# Reading a minibinder interface, side chain by side chain

A lone tyrosine supplies the only aromatic ring at this largely helical site, amid aliphatic and charged neighbours. It belongs to our target, a mitochondrial import inner membrane translocase subunit from scallops (Pectinidae).

Target: MENFNESQIKLLQELEVEMMQDLYQRASGVCLKKCMPPNDKDTELSKSEAVCIDKCIGKYLEIQEVVNKTLTSLQQEENAKVQAVMQGQAPK

Starting binder, 66 residues in two helices joined by a loop: NEIKRKKAQVRLAQHYLKMLQKKAATQPLVGSVRRRVERMIEETKAYIEQLKIEIAQLEAELAAAN

Backbone model:
């Protein structure tokens, strides 16, 4: 007996996790470069720098949330199809 | 400048940690994926703590130089 649904769900979830990790790595590099001046003698993160970081990373996290919702919807649709087949007539 | 950069990295990592924790708490993950996410959470916590240790050390060195 094969469980294609479990394999498909695993692949989608693995893709999502890889995207989250890649997004963080790319966004952190961009946000540090954008928000941190190269010649700064202060040791404290200023209010404006903190806001810049929050806005910058928040933009990327918002994009990730859209991706998460889309993938969750696809998983739920695929689960519903499998449940209908298993509870109905399974072809031989 | 190194101290401030590390403080910015802590802030970014804290955002990432929050996102990972939300995912683990709100989504039904397949067992192997769940374990991967939980490991990522612990690695991120360790990274944040390491950065905080480095910040404290650099601040102490700066204070000693003044």
């Amino acid at each position: 007996m094969e469980n294609f649904n479990e394999s498909q769900i695993k692949l989608l979830q693995e893709l999502e996790v890889e995207m989250m990790q890649d997004l963080y790595q790319r966004a952190s590099g961009v946000c540090l470069k954008k928000c941190m001046p190269p010649n700064d003698k202060d040791t404290e993160l200023s209010k404006s720098e903190a806001v810049c970081i929050d806005k910058c990373i928040g933009k990327y996290l918002e994009i990730q949330e859209v991706v998460n919702k889309t993938l969750t919807s696809l998983q739920q649709e695929e689960n519903a199809k499998v449940q209908a087949v298993m509870q109905g007539q399974a072809p031989k | 400048n190194e101290i401030k950069r590390k403080k910015a990295q802590v802030r970014l990592a804290q955002h990432y940690l929050k996102m990972l924790q939300k995912k683990a708490a709100t989504q039904p993950l397949v067992g192997s994926v769940r374990r991967r996410v939980e490991r990522m959470i612990e690695e991120t916590k360790a990274y944040i703590e390491q950065l905080k240790i480095e910040i404290a050390q650099l601040e102490a060195e700066l204070a000693a130089a003044n």

Structures and outcomes here are all computed by comparing predicted interfaces, not measured. Every change is made in the binder, starting from the best design so far, the incumbent.

## Design 1

Q: Tyr47, on the binder's second helix, grazes target Tyr24. What does p.Tyr47Glu do?

A: Computed binding holds steady. Glutamate also just brushes Tyr24, so the ring probably contributes little. The starting design remains the incumbent.

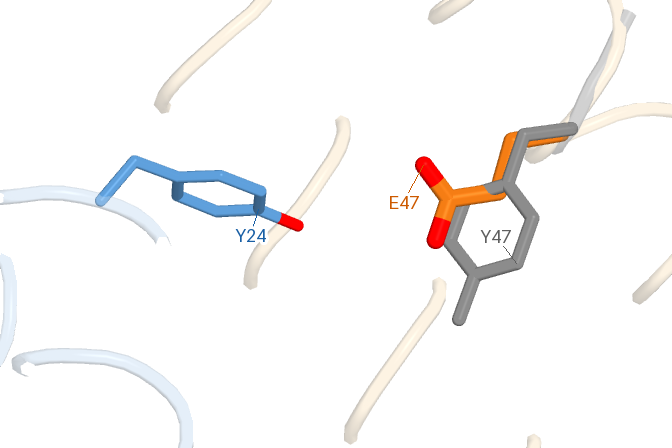
The change p.Tyr47Glu near target Tyr24, with the old side chain gray, the new one orange and target residues blue. Throughout, dashed lines are the polar contacts of just the one model drawn; the text follows the consensus of the predictions, so the two can differ.

## Design 2

Q: Binder Tyr16 rests on target Tyr24, Lys22 pairs with target Glu65, and Leu62 skims target Thr43. How does p.Tyr16His/p.Lys22Glu/p.Leu62Phe fare?

A: It ranks about level and is set aside. His16 keeps Tyr24 and hydrogen-bonds to target Gln21, while Phe62 meets Thr43, perhaps offsetting the lost salt bridge.

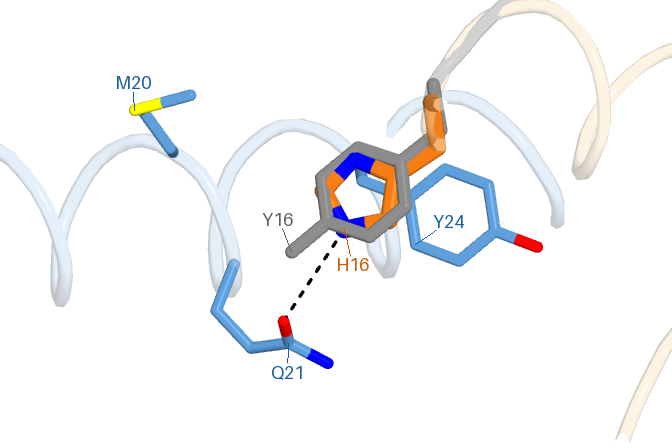
The change p.Tyr16His with target Met20, Gln21 and Tyr24.

## Design 3

Q: Met19 contacts target Met20, Leu61 and Gln64. Lys23 pairs with target Glu16 and touches Met20; Arg36 pairs with target Glu18 and touches Val17. What about p.Met19Ala/p.Lys23Tyr/p.Arg36Lys?

A: Computed binding goes up, making this the incumbent. Tyr23 hydrogen-bonds to Glu16 and covers Val17 and Met20, while Ala19 keeps only Leu61 and Lys36 only Val17. The ring plausibly suits that greasy patch, but the three changes share the credit.

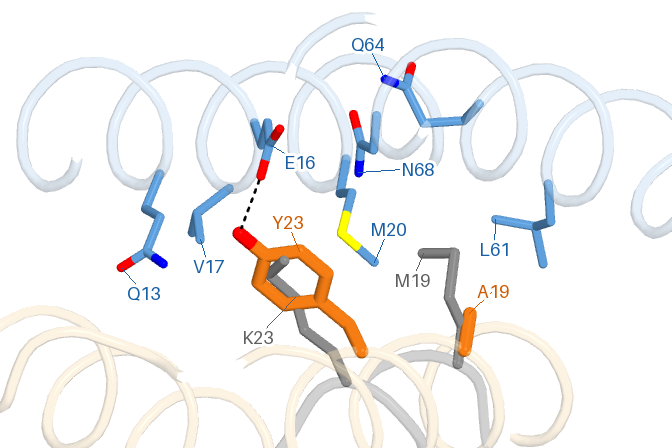
The changes p.Lys23Tyr/p.Met19Ala with target Glu16, Val17, Met20 and Leu61.

## Design 4

Q: Leu12, on the first helix, nestles among target Ser28, Leu32, Ile53 and Ile57. Leu20 grazes target Met20, and Lys22 pairs with target Glu65. What follows from p.Leu12Trp/p.Leu20Glu/p.Lys22Leu?

A: This is expected to be a far weaker binder, and is dropped. Trp12 trades Leu32 and Ile53 for target Tyr24, Ala27 and Cys31, suggesting a poor fit. Glu20 also puts charge against Met20, and the Glu65 bridge disappears.

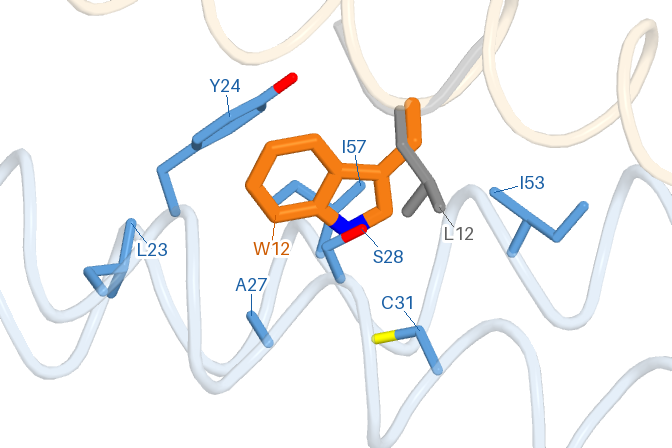
The change p.Leu12Trp with target Tyr24, Ser28, Ile53 and Ile57.

## Design 5

Q: Lys7 engages target Glu44 and the Thr43 backbone, Leu12 fills its hydrophobic pocket, and loop residue Val30 contacts target Lys10 and Gln13. Where does p.Lys7Arg/p.Leu12Lys/p.Val30Thr rank?

A: Far lower, so the incumbent stays. The complex cannot be modelled reliably, leaving the new contacts unknown. Burying charge at position 12 is a plausible cause.

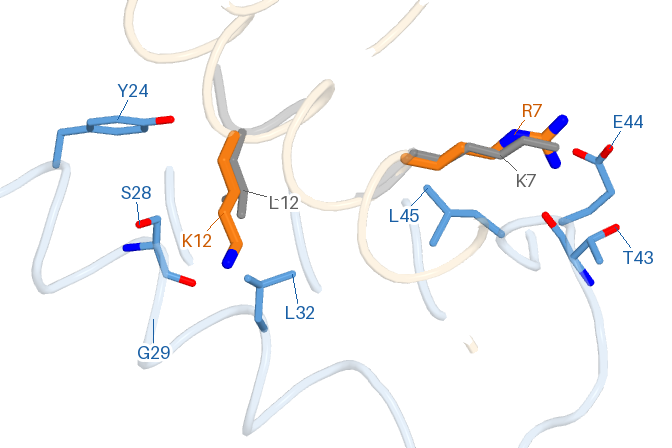
The changes p.Leu12Lys/p.Lys7Arg, overlaid on the earlier pose, with target Ser28, Leu32, Thr43 and Glu44.

## Design 6

Q: Gln27, in the binder's loop, only brushes target Thr72. Does p.Gln27Ser matter?

A: It is expected to hurt, and is discarded. Serine finds no lasting partner, and binder Met40 loses target Gln21. Such small differences hardly explain the result.

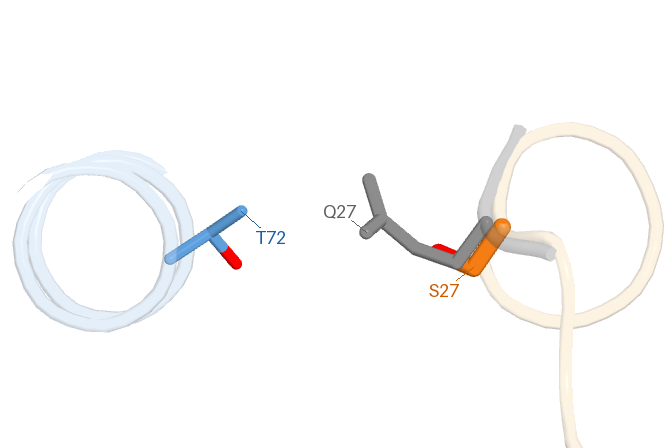
The change p.Gln27Ser near target Thr72.

## Design 7

Q: Arg5 and Gln9 both skim target Leu32, while Tyr23 covers target Glu16, Val17 and Met20. What does p.Arg5Leu/p.Gln9Met/p.Tyr23Lys bring?

A: Predicted affinity is essentially unchanged, as is the incumbent. Leu5 and Met9 settle on Leu32, and Lys23 pairs with Glu16. New hydrophobic contact may balance the ring's loss.

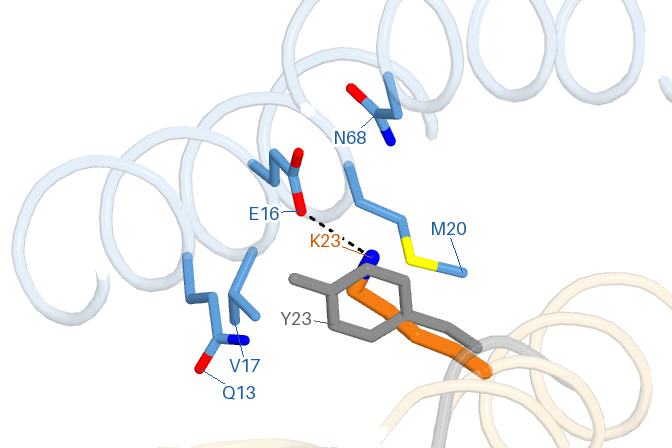
The change p.Tyr23Lys with target Glu16, Val17 and Met20.

## Design 8

Q: Ile3 leans on target Thr43, while Gln9 and Ala13 lie at the edge of target Tyr24. How does p.Ile3Ala/p.Gln9Leu/p.Ala13Val compare?

A: It ranks alongside the incumbent without replacing it. Ala3 releases Thr43, Leu9 stays marginal and Val13 reaches Tyr24, apparently an even trade.

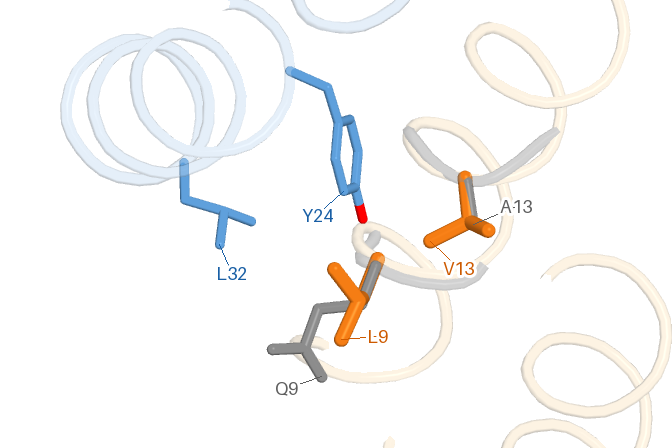
The changes p.Gln9Leu/p.Ala13Val with target Tyr24 and Leu32.

## Design 9

Q: Ala8 sits against target Met36, Leu12 occupies its pocket, and Leu20 grazes target Met20. What happens with p.Ala8Phe/p.Leu12Phe/p.Leu20Phe?

A: Computed binding goes down, and we keep the incumbent. Phe8 spreads onto target Cys31, Leu32 and Ile53, and Phe20 onto target Val17 and Met20. Yet Phe12, like tryptophan, leaves Leu32 and Ile53, so crowding may outweigh the added contact.

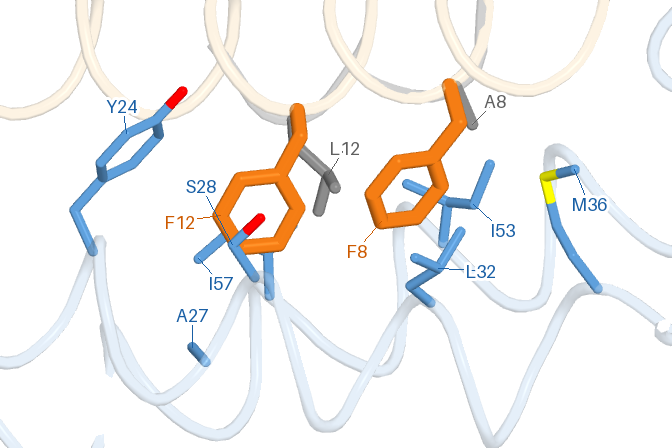
The changes p.Leu12Phe/p.Ala8Phe with target Leu32, Met36, Ile53 and Ile57.

## Design 10

Q: Lys4 lies along a target loop, bridging its Asp40 and nearby Glu49. Ala13 skims target Tyr24, and Leu62 target Thr43. What of p.Lys4Arg/p.Ala13Val/p.Leu62Trp?

A: The set is expected to reduce affinity and is not kept. Val13 and Trp62 firm up their contacts, but Arg4 loses target Asp40 and Leu45. Its broader head may fit less well, though Trp62 could also be responsible.

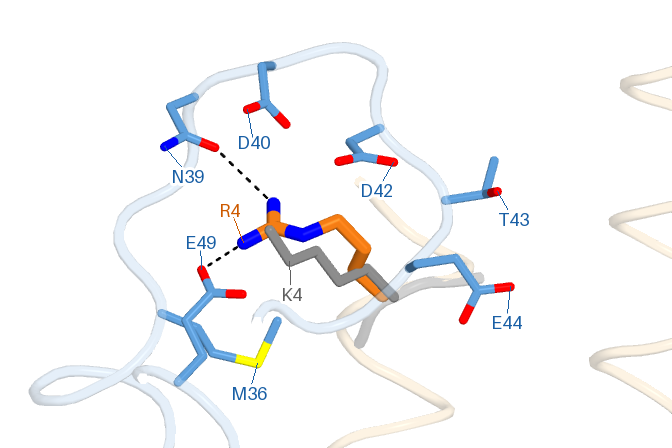
The change p.Lys4Arg with target Met36, Asp40 and Glu49.

## Design 11

Q: Lys4 holds those two salt bridges, Leu20 grazes target Met20, and Ser32 brushes target Lys10. How does p.Lys4His/p.Leu20Ile/p.Ser32Tyr do?

A: Computed binding barely moves, so the incumbent stands. His4 loses Asp40 but hydrogen-bonds to Glu49 and retains target Leu45. Ile20 stays peripheral, while Tyr32 hydrogen-bonds to target Glu14, possibly compensating.

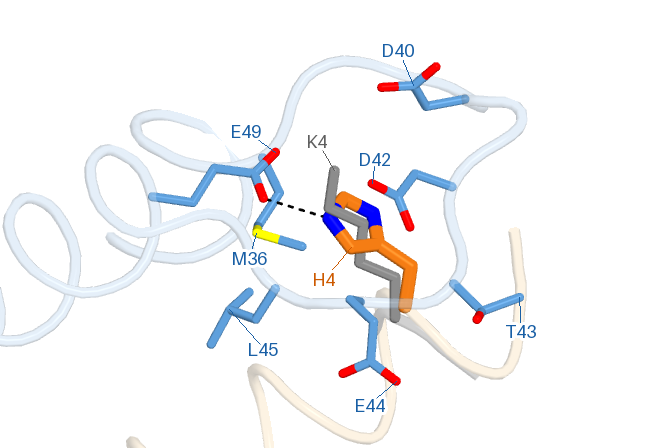
The change p.Lys4His with target Asp40, Leu45 and Glu49.

## Design 12

Q: Ala13 skims target Tyr24, His15 hydrogen-bonds to target Asp54 and touches Ile57, and Tyr16 rests on target Gln21 and Tyr24. What does p.Ala13Phe/p.His15Ser/p.Tyr16Lys do?

A: Computed binding goes down sharply, and the design is dropped. Phe13 finds no partner, Ser15 loses Asp54, and Lys16 keeps only Tyr24. Losing the ring beside Tyr24 may matter, but no change is isolated.

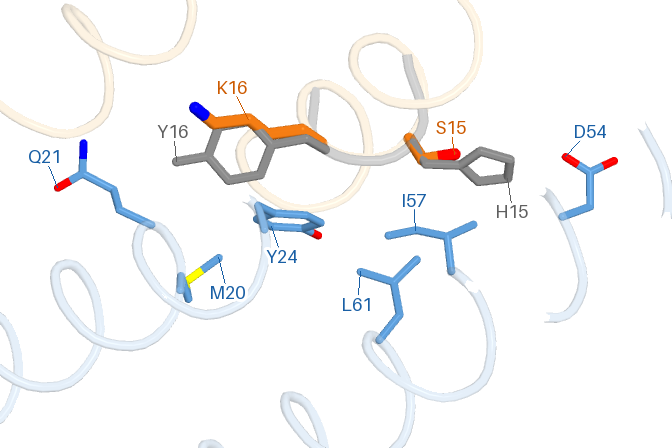
The changes p.Tyr16Lys/p.His15Ser with target Gln21, Tyr24, Asp54 and Ile57.

## Design 13

Q: Ala8 offers target Met36 just a methyl group. What does p.Ala8Ser do?

A: It is expected to hurt, so alanine stays. Serine still touches Met36, but its hydroxyl is probably costly in these nonpolar surroundings.

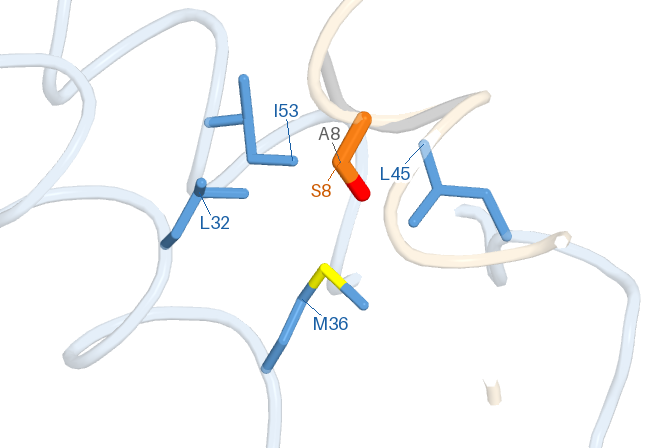
The change p.Ala8Ser with target Leu32, Met36, Leu45 and Ile53.

## Design 14

Q: Ile3 touches target Thr43, Lys7 engages target Thr43 and Glu44, and Tyr23 hydrogen-bonds to target Glu16. Where does p.Ile3Asp/p.Lys7Ala/p.Tyr23Phe land?

A: Roughly level, leaving the incumbent in place. Asp3 grazes Thr43, Ala7 meets target Leu45, and Phe23 preserves the ring's packing. The lost polar bonds seem dispensable, or are offset as binder Asn1 bonds to target Asp40's backbone and binder Glu59 leaves like-charged Glu44.

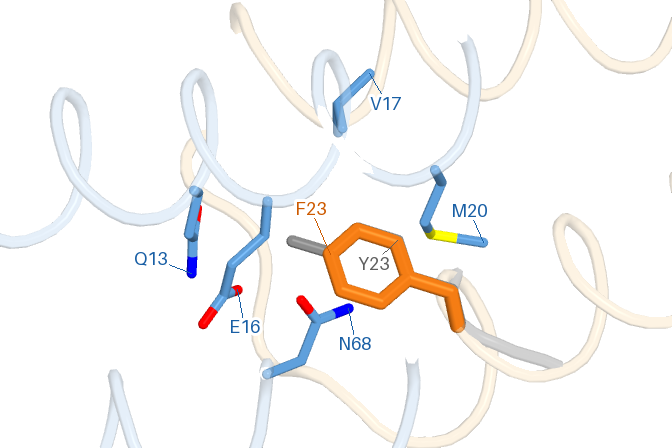
The change p.Tyr23Phe with target Glu16, Val17 and Met20.

## Design 15

Q: His15 hydrogen-bonds to target Asp54 and lies against target Ile57. What comes of p.His15Gly?

A: It is expected to enhance affinity, and becomes the incumbent. Gly15 merely grazes target Leu61, while binder Arg11 shifts from target Ile53 to Leu45. The contacts offer no clear explanation. Removing bulk may let the helix settle, in which case design 12 probably suffers from its other changes.

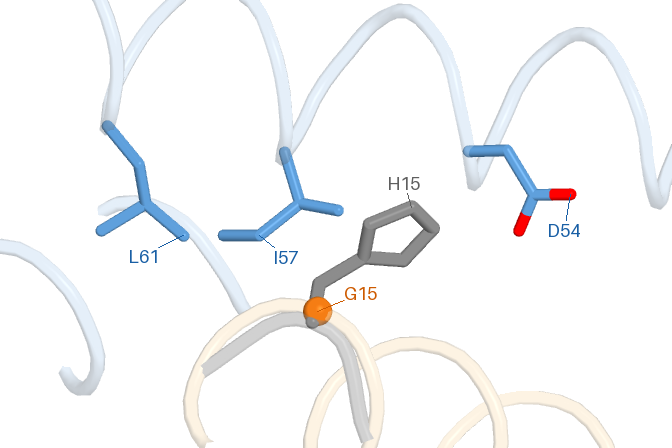
The change p.His15Gly with target Asp54, Ile57 and Leu61.

## Design 16

Q: Arg5 now brushes target Met36, Gln9 has no regular partner, and Pro28 makes a backbone hydrogen bond to target Gln13. How does p.Arg5His/p.Gln9Met/p.Pro28Asn fare?

A: It ranks higher and is carried forward. His5 lies against target Leu32, Met9 makes no lasting contact, and Asn28 preserves the backbone bond. Covering Leu32 may help, although design 7 does so without a net gain.

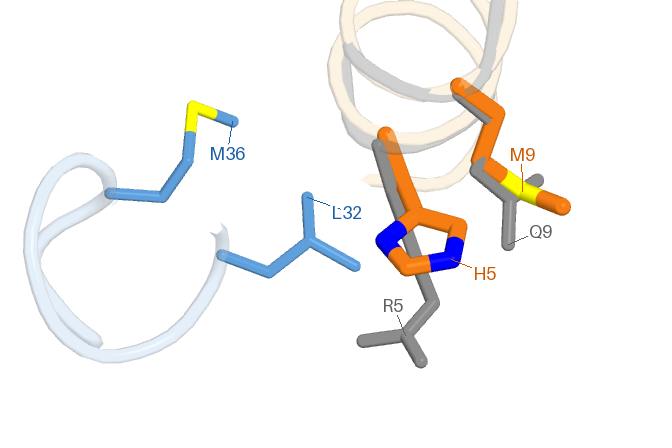
The changes p.Arg5His/p.Gln9Met with target Leu32 and Met36.

## What this target wants

Design 16, which inherits the changes of designs 3 and 15, is the best overall. It has a confidently modelled interface and is expected to be a far stronger binder than the start.

Final binder: NEIKHKKAMVRLAQGYLKALQKYAATQNLVGSVRRKVERMIEETKAYIEQLKIEIAQLEAELAAAN

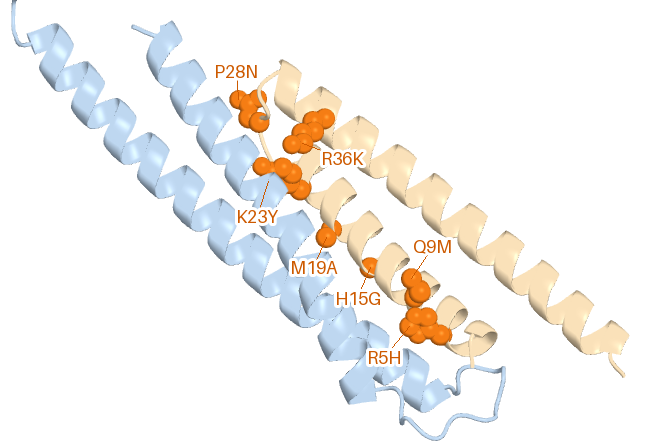
The final complex, target pale blue and binder pale orange, with side chains that differ from the start as orange spheres.

The predictions favor a snug nonpolar centre: binder Leu12 among target Leu32, Ile53 and Ile57, and Ala8 against target Met36. They favor glycine over histidine at binder position 15, and retain rings at 16 and 23, facing target Tyr24 and the Val17 and Met20 patch, though lysine at 23 can be accommodated.

Around this centre, binder Lys4 meets target Asp40 and Glu49, and Arg11 meets target Asp54. Binder Lys7, Lys22 and Lys36 add salt bridges that appear more negotiable. The binder's loop holds target Gln13 through its backbone and does better with glutamine than serine at 27.

The predictions argue against serine at binder position 8, and against aromatic bulk or charge at 12, although those are tested only alongside other changes.